This site poses a mixed chemical problem. The target is a MerR family transcriptional regulator from Chitinophagaceae, and the MerR family consists of DNA-binding proteins that control transcription. The patch we look at is built from helices and the loops between them. It offers aromatic surface from F20, Y27, H56 and Y57, a greasy spot at L63, polar groups at S19, S23 and N62, acids at D26, E64 and D67, and bases at K74 and R75. A binder has to bury rings and aliphatic groups while still giving the charges and polar groups suitable partners.

The binder is an antibody Fv, with heavy-chain residues marked H: and light-chain residues marked L:. Unprefixed residues belong to the target. Numbering simply runs along each chain as shown, not by an antibody scheme. The structures and binding effects here are all model predictions, not laboratory findings, and whether any of these designs really binds is unknown.

Target sequence: MENLIAASIFCSQHNIEVSFIHSLQDYGLIETTTTDQGVFVQADQLQELERLMRLHYDLHINLEGVDAVTQLLKRMEKLQEEMMYLKNRLRLYEGAVG

Starting design, heavy then light chain: VH: EVQLVESGGGLVQPGGSLRLSCAASGFTIIHFSIHWVRQAPGKGLEWVGWINVIGDKTDYADSVKGRFTISADTSKNTAYLQMNSLRAEDTAVYYCARLGRRRAYWGQGTLVTVSS VL: DIQMTQSPSSLSASVGDRVTITCRASQDIDDYLAWYQQKPGKAPKLLIYSADTLQSGVPSRFSGSGSGTDFTLTISSLQPEDFATYYCQQVFSSRTTFGQGTKVEIK

Structure prediction before any mutation:
């Protein structure tokens, strides 16, 4: 709880509607914490939240499309990790041969 | 609570026009696509078209292209289906829906009957 | 447009039966497949998304499988409330399409 940022403050700072935060949570793209003081977002989600905001407001990609982009990026990261794993395995084999 | 409520259905003669409304509550339509899907009596589900609200882009099934127009009014949080040059085969319950990979929300539908 | 072909178009079953419904896409749609249940006079209800992921609140007797072009909905032990029409839907394309439906009736 100690690293929470109010959704209203984030939205005010970026001049966007708080409905964006609610819609992200409803679609399952971020997690929020609701208290008697309002709706909050973990500070470690702020970088991701800013990226989602720019995709939506700057590029006019709706949240279904933002989700598709997010899933594609996750698949690319996973492929990159697999490539690094294979490269490391090959390097060990090449070192042993040579 | 996410809700979609269709209205504006009724009886109309062939060649006539009708406008359906889809009032949304519990979410803001600018962030999503809104779809129209219809179901003729005793038949299956047929996609009619959609609007990407923030992108201001629409697309339509071939069966309705040129006759139907989808629009949205973000200030009223409402999507519309304008139906022109109606035919008997357009008789159906019309649903509006927020559809996607992870979530689906449907209205209860509104009946459009095209008959002489 | 992506054609979705469901089989069978109808079936009769008894309470407790295992029911299997299949759906075939005219092209590879990865796992972008949803299953819906619809009862007369009601809007469709989402059961399964991403081919195999159960929607919250849906009983565990429902399960989905498949990827690519061939998909299956299974009801492990049919209950009285499961008599309905079932549809598959592809959400791979924004021009989403539905199977023709499978009516599950009491035997």

Variant 1: H:S33T

The first substitution is H:S33T, in the first heavy-chain loop, CDR-H1. It is expected to be a weaker binder than the starting design, which stays the best design so far. Serine here hydrogen-bonds to N62, while its backbone hydrogen-bonds to E64. Threonine keeps both contacts, but nearby H:R103 no longer packs against Y27. The likely problem is size: threonine brings an extra methyl group.

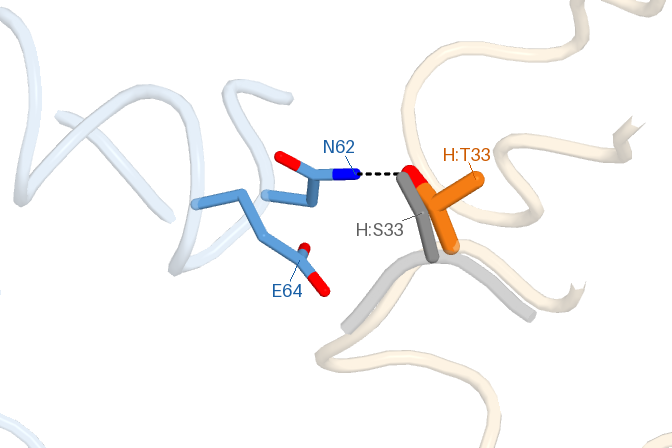
H:S33T beside N62 and E64, with the old side chain in gray, the new one in orange and the target's residues in blue. Each close-up shows one of several predicted models, with close polar atoms joined by dashes; only those that persist from model to model count as bonds in the text.

Variant 2: H:N52Q with H:I54Q

Two substitutions arrive together in CDR-H2, H:N52Q and H:I54Q. The pair is expected to be a much weaker binder, so the starting design stands. Before the change, H:N52 hydrogen-bonds to N62 and H:I54 nestles against H56, H60 and N62. Afterwards the model cannot settle either glutamine into a reliable position. Trading isoleucine's greasy surface for a polar amide may hurt, but nothing here separates the two changes.

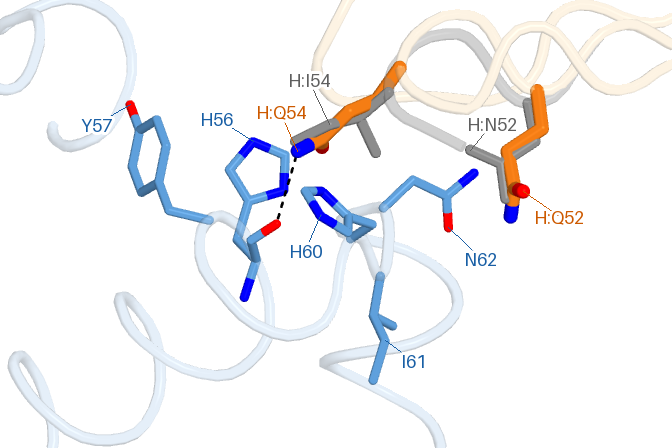
H:N52Q and H:I54Q near H56, Y57, H60, I61 and N62.

Variant 3: H:F32N

Back in CDR-H1, we try H:F32N. By the model, this variant is less likely to bind, and the starting design is kept. The phenylalanine lies against S23, Y27, L63 and E64. Asparagine replaces all that packing with one hydrogen bond to Y27. Some neighbours pick up contacts, including a hydrogen bond from H:S33 to E64, yet the prediction still falls. A small polar group probably cannot make up for the lost ring.

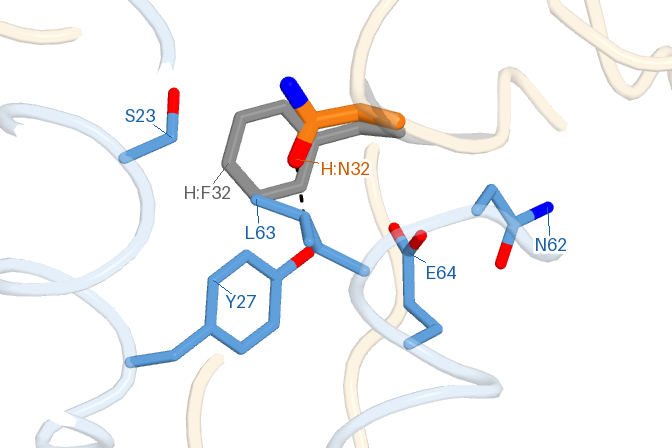
H:F32N among S23, Y27, N62, L63 and E64.

Variant 4: H:F32V

If asparagine is too polar, what about a greasy but smaller side chain? H:F32V is also expected to be a weaker binder, leaving the starting design in place. Valine touches Y27 but gives up the packing on S23, L63 and E64. H:R103 gains a salt bridge with D26 while losing its packing on Y27. Being hydrophobic is apparently not enough; valine is likely too small to cover what phenylalanine covers.

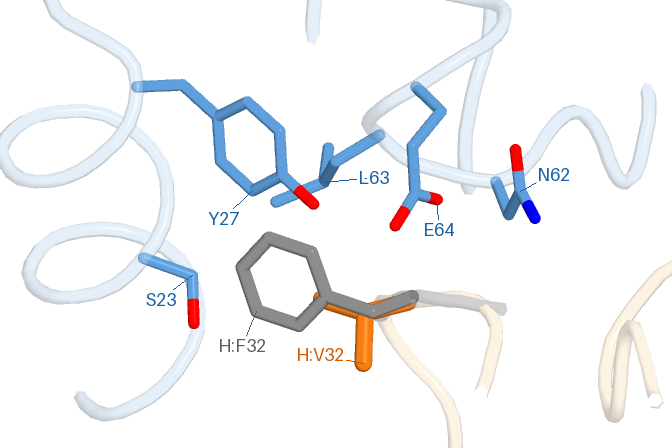
H:F32V among S23, Y27, N62, L63 and E64.

Variant 5: H:T28S

H:T28S sits at the start of CDR-H1, on the edge of the interface. This variant is expected to be a stronger binder, and it becomes the best design so far, so S28 is carried forward. The contacts do not tell us why. Threonine only grazes S19, and so does serine, while H:H31 actually loses its packing on S23. The residue is now one methyl group smaller, and that is as far as the chemistry takes us.

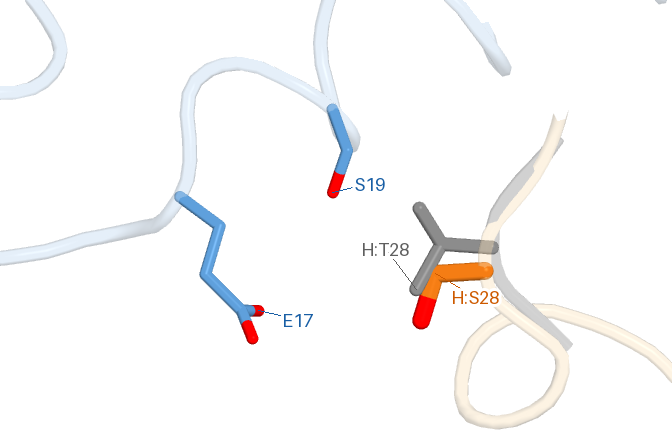
H:T28S near E17 and S19.

Variant 6: H:F32L with H:I54L

Now two substitutions of one greasy residue for another, H:F32L in CDR-H1 and H:I54L in CDR-H2. Together they are expected to make a much weaker binder than the design carrying S28, which remains the best. Leucine 32 still packs on Y27, L63 and E64 but leaves S23. Leucine 54 keeps its isoleucine contacts and adds I61. The loss of the aromatic ring at 32 is a plausible contributor, given the earlier variants there, but the share due to position 54 is unknown.

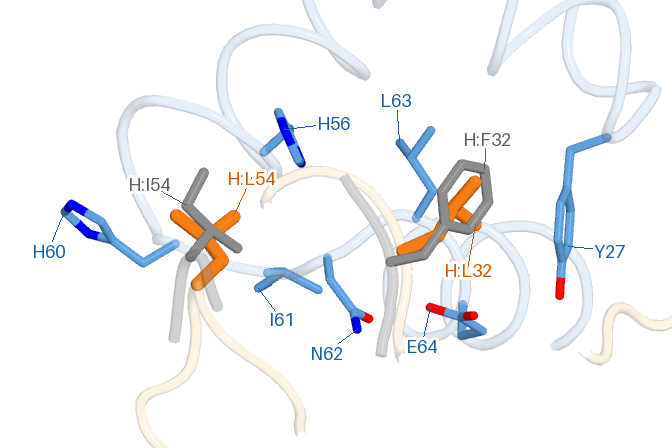
H:F32L and H:I54L near Y27, H56, H60, I61, N62, L63 and E64.

Variant 7: H:I30K

H:I30K puts a positive charge on the rim of CDR-H1. It is expected to bind about as well as the best design so far, which we therefore keep. Isoleucine brushes E17 and H56; lysine forms a salt bridge with E17. Elsewhere, H:R102 stops packing on Y27. A new charge pair at the edge may bring little net gain, since both partners must give up water to form it.

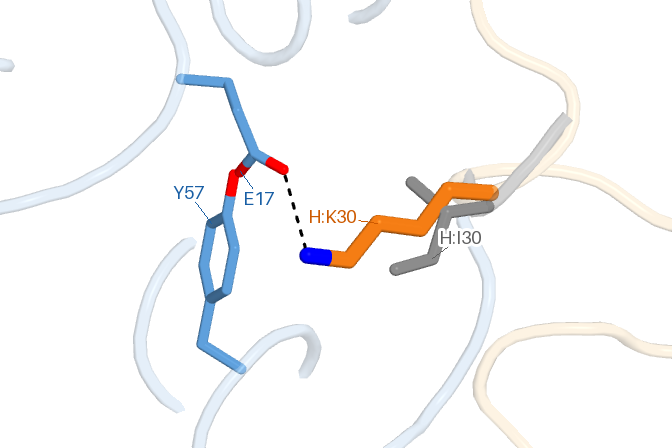
H:I30K near E17 and Y57.

Variant 8: H:R102G

In CDR-H3, H:R102G removes an entire side chain. Even so, the variant is expected to bind about equally well, and the best design stays as it was. The arginine packs on Y27 and D67 and forms a salt bridge with D67. Glycine merely grazes Y27, and neighbouring H:R103 loses its hydrogen bond to the D26 backbone and its packing on Y27. On contacts alone we would expect a penalty, so they do not explain this result.

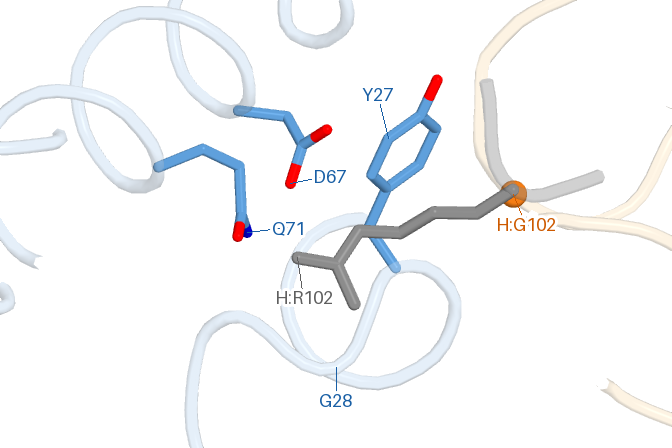
H:R102G near Y27, G28, D67 and Q71.

Variant 9: H:S28Y

We return to position 28, now serine, with H:S28Y. The model expects no real change in binding, and S28 stays. Tyrosine packs on S19, where serine only grazed it. Other contacts reshuffle: H:N52 gains a hydrogen bond to the H60 backbone, while H:Y105 loses its hydrogen bond to D26. The larger ring finds some surface, but those gains and losses may roughly cancel.

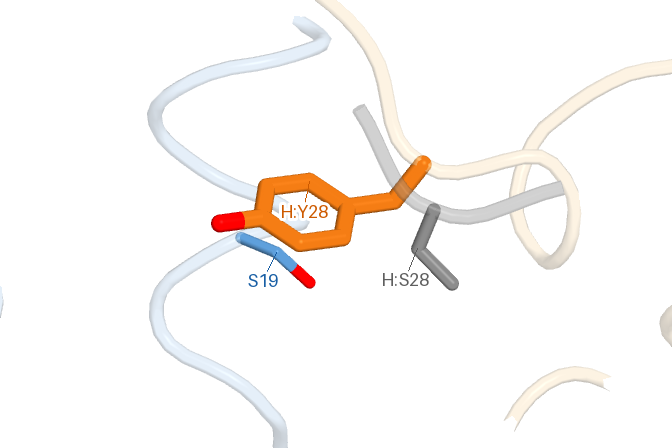
H:S28Y beside S19.

Variant 10: H:R103K with H:Y105K

Two lysines enter CDR-H3 together, H:R103K and H:Y105K. This variant is expected to bind much as the best design does, so neither change is carried forward. Lysine 103 reproduces the arginine's contacts, a hydrogen bond to the D26 backbone and packing on Y27. Lysine 105 loses the tyrosine's hydrogen bond to D26 and finds no steady partner. Keeping the positive charge at 103 may help hold the level, though the pair cannot show what each change does alone.

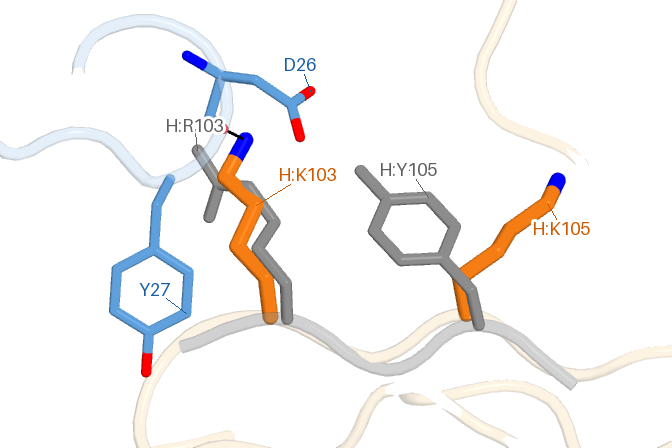
H:R103K and H:Y105K near D26 and Y27.

Variant 11: H:F32M

Methionine is long, flexible and greasy, so H:F32M asks a sharper question of this position. The variant is less likely to bind, by the model, and phenylalanine stays. Yet methionine packs on the same four residues, S23, Y27, L63 and E64. Around it, H:N52 loses its hydrogen bond to N62 and H:R102 its packing on Y27. Reaching the same neighbours is evidently not sufficient; a flat, rigid aromatic ring probably suits this spot better than a flexible chain.

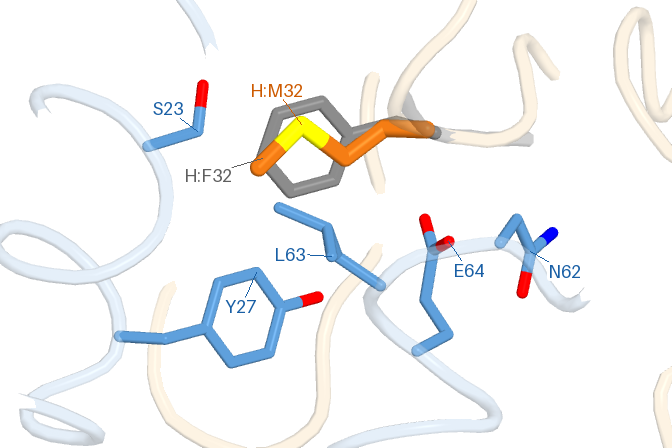
H:F32M among S23, Y27, N62, L63 and E64.

Variant 12: H:S33A

H:S33A trims the serine to a bare methyl group. It is expected to bind about as well as the best design so far, which is retained. The side-chain hydrogen bond to N62 disappears, while the backbone hydrogen bond to E64 survives. H:H31 also gains a hydrogen bond to the backbone of F20. The serine hydroxyl therefore looks dispensable in the model, perhaps because alanine is small enough to leave the backbone contact alone.

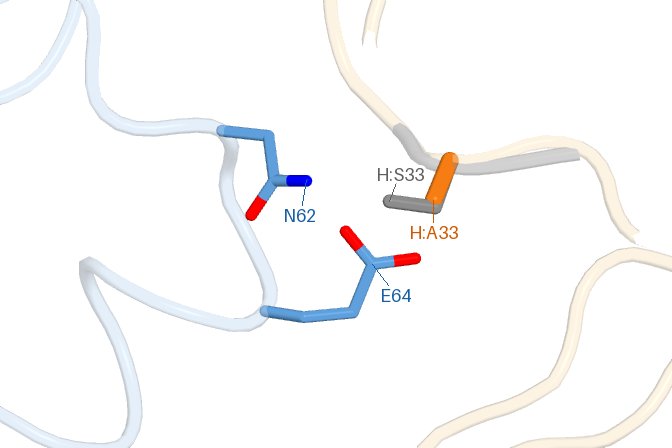
H:S33A beside N62 and E64.

Variant 13: H:H31Q with H:I54Q

H:H31Q in CDR-H1 is paired with H:I54Q in CDR-H2. The double variant is expected to be a far weaker binder, so histidine and isoleucine both remain. The histidine hydrogen-bonds to S19 and H56 and packs on S19, F20, H56 and L63. Glutamine gives those up except L63, and its backbone now pairs with E64 instead of L63. Glutamine 54 hydrogen-bonds to N62 and the H60 backbone but loses its packing on H56 and H60. New hydrogen bonds may not repay the lost ring and greasy contacts; the blame cannot be divided.

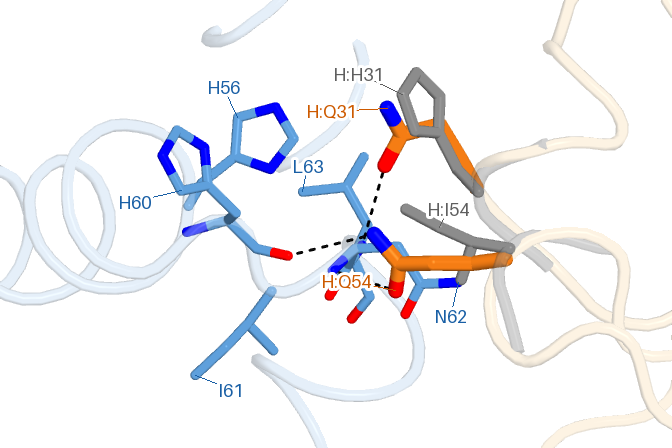
H:H31Q and H:I54Q near H56, H60, I61, N62 and L63, with the old binder laid onto the new pose.

Variant 14: H:S33N

Position 33 comes up again with H:S33N. This variant is expected to be a much weaker binder, and serine is kept. Asparagine holds the hydrogen bond to N62 but loses the backbone hydrogen bond to E64. H:N52 also lets go of N62, and H:R101 loses its backbone hydrogen bond to Y27. Like threonine, asparagine is bulkier than serine, and the extra size probably disturbs a tight spot.

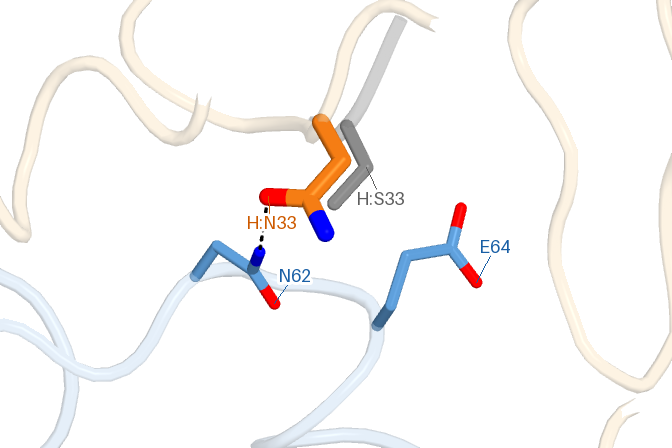
H:S33N beside N62 and E64.

Variant 15: L:L33F

We turn to the light chain with L:L33F, in CDR-L1. It is expected to be a stronger binder and becomes the best design so far, so F33 is carried forward alongside H:S28. Neither leucine nor phenylalanine has a steady contact with the target. Across on the heavy chain, H:H31 regains packing on S23 and H:R102 gains a hydrogen bond to the G28 backbone. Any benefit must be indirect, perhaps through how the larger ring packs within the antibody, but the contacts do not settle it.

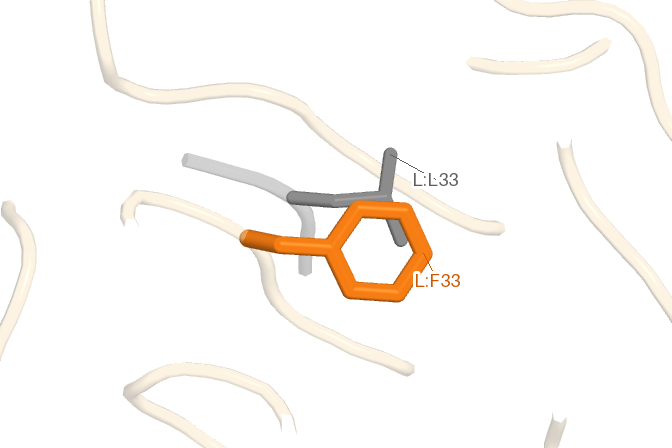
L:L33F in the light chain, where no target residue is close enough to be drawn.

Variant 16: H:N52D with H:L99Y

Here H:N52D in CDR-H2 comes with H:L99Y in CDR-H3. The pair is more likely to bind, by the model, and both changes join the best design so far. Aspartate 52 retains the hydrogen bond to N62 and the packing there. Tyrosine 99 only grazes E64, as leucine did. Nearby, the H:S33 side chain switches its hydrogen bond from N62 to E64, and H:R102 gains one to the Y27 backbone. Aspartate is a compact polar partner for N62, but the improvement belongs to the pair.

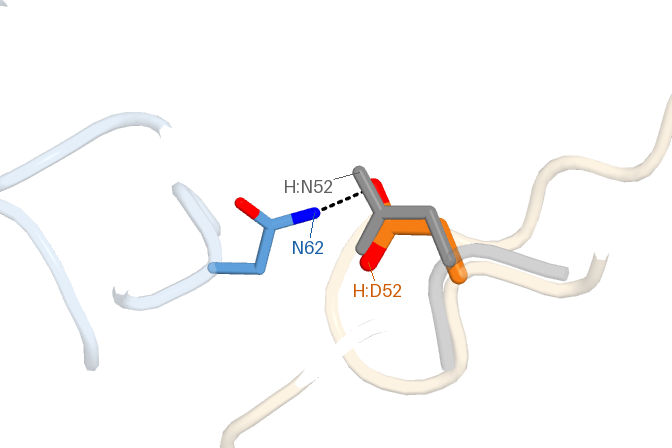
H:N52D beside N62.

Variant 17: H:R102F with L:D30F

One phenylalanine goes into each chain, H:R102F in CDR-H3 and L:D30F in CDR-L1. The variant is expected to be a weaker binder, and the best design keeps both charged residues. The arginine bridges to D67, hydrogen-bonds to the Y27 backbone and packs on both residues, though K74 is an unfavourable like charge nearby. Phenylalanine keeps only the Y27 packing. On the light chain, D30 loses its salt bridge with R75. Giving up two charge pairs likely costs binding, with the individual shares unresolved.

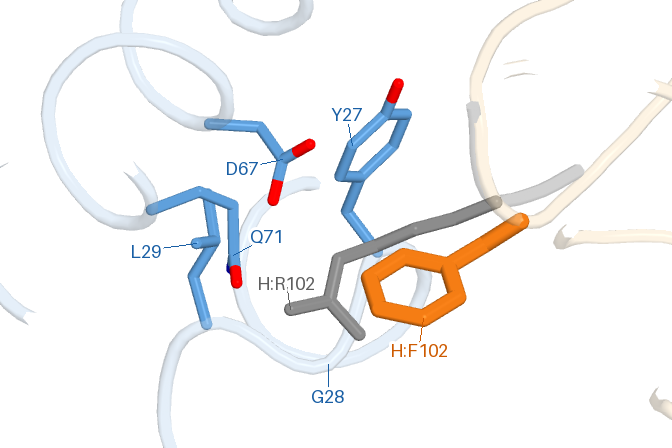
H:R102F near Y27, G28, L29, D67 and Q71.

Variant 18: H:I30Y

H:I30Y brings an aromatic ring to the rim of CDR-H1. Its binding is expected to stay about level, so isoleucine remains. Isoleucine lightly touches H56, whereas tyrosine packs on Y57. As with lysine at this position, a new contact appears without a better prediction. The rim probably contributes little, whichever contact it makes.

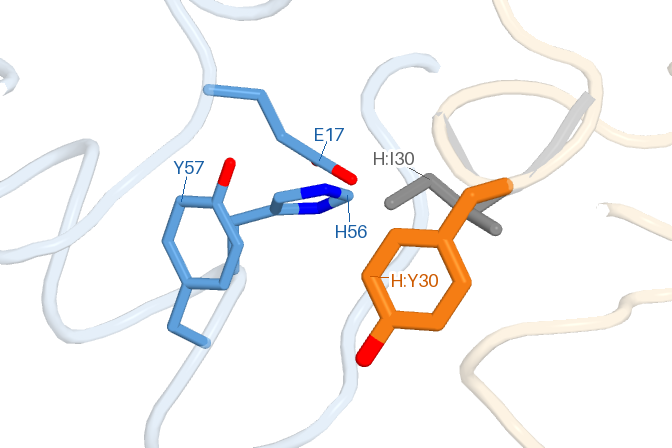
H:I30Y near E17, H56 and Y57.

Where the design ends up

The overall best is the design from the H:N52D and H:L99Y variant, which also carries H:T28S and L:L33F. It is expected to be a far stronger binder than the starting design.

Final design, heavy then light chain: VH: EVQLVESGGGLVQPGGSLRLSCAASGFSIIHFSIHWVRQAPGKGLEWVGWIDVIGDKTDYADSVKGRFTISADTSKNTAYLQMNSLRAEDTAVYYCARYGRRRAYWGQGTLVTVSS VL: DIQMTQSPSSLSASVGDRVTITCRASQDIDDYFAWYQQKPGKAPKLLIYSADTLQSGVPSRFSGSGSGTDFTLTISSLQPEDFATYYCQQVFSSRTTFGQGTKVEIK

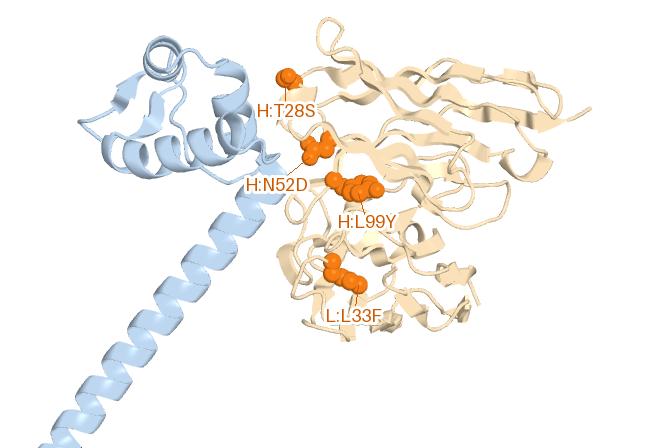
The whole final complex, with the target in pale blue, the binder in pale orange and the side chains that differ from the start as orange spheres.

What this target wants from a binder

The predictions favor an aromatic anchor at H:32, set against S23, Y27, L63 and E64. Phenylalanine is preferred over asparagine, valine and methionine, each tested alone, so neither greasiness nor reach is enough by itself. Next to it, H:33 should stay small: serine and alanine are about level, while threonine and asparagine lose ground.

Around the H56 to N62 stretch, the advice is softer. Keeping histidine at H:31 and isoleucine at H:54 is the safer choice, because every variant that changes them is predicted to do much worse, but always with a second substitution present. At H:52, a compact polar residue facing N62 looks suitable. Aspartate appears in an improved pair and glutamine in a failing one, so neither effect is proven to be its own.

The acids D26 and D67 call for positive charge from CDR-H3, and R75 for a negative charge at L:30. Still, this is a preference to hold loosely: H:R102 can become glycine with little predicted change, and the loss of L:D30 is seen only alongside another substitution. Avoid stripping out several charge pairs at once.

Finally, do not judge a substitution by its contacts alone. At the rim, H:30 gains contacts without gaining predicted binding, while H:T28S and L:L33F improve the prediction with no new target contact of their own. Small changes at the edge, or behind the interface, are worth testing too.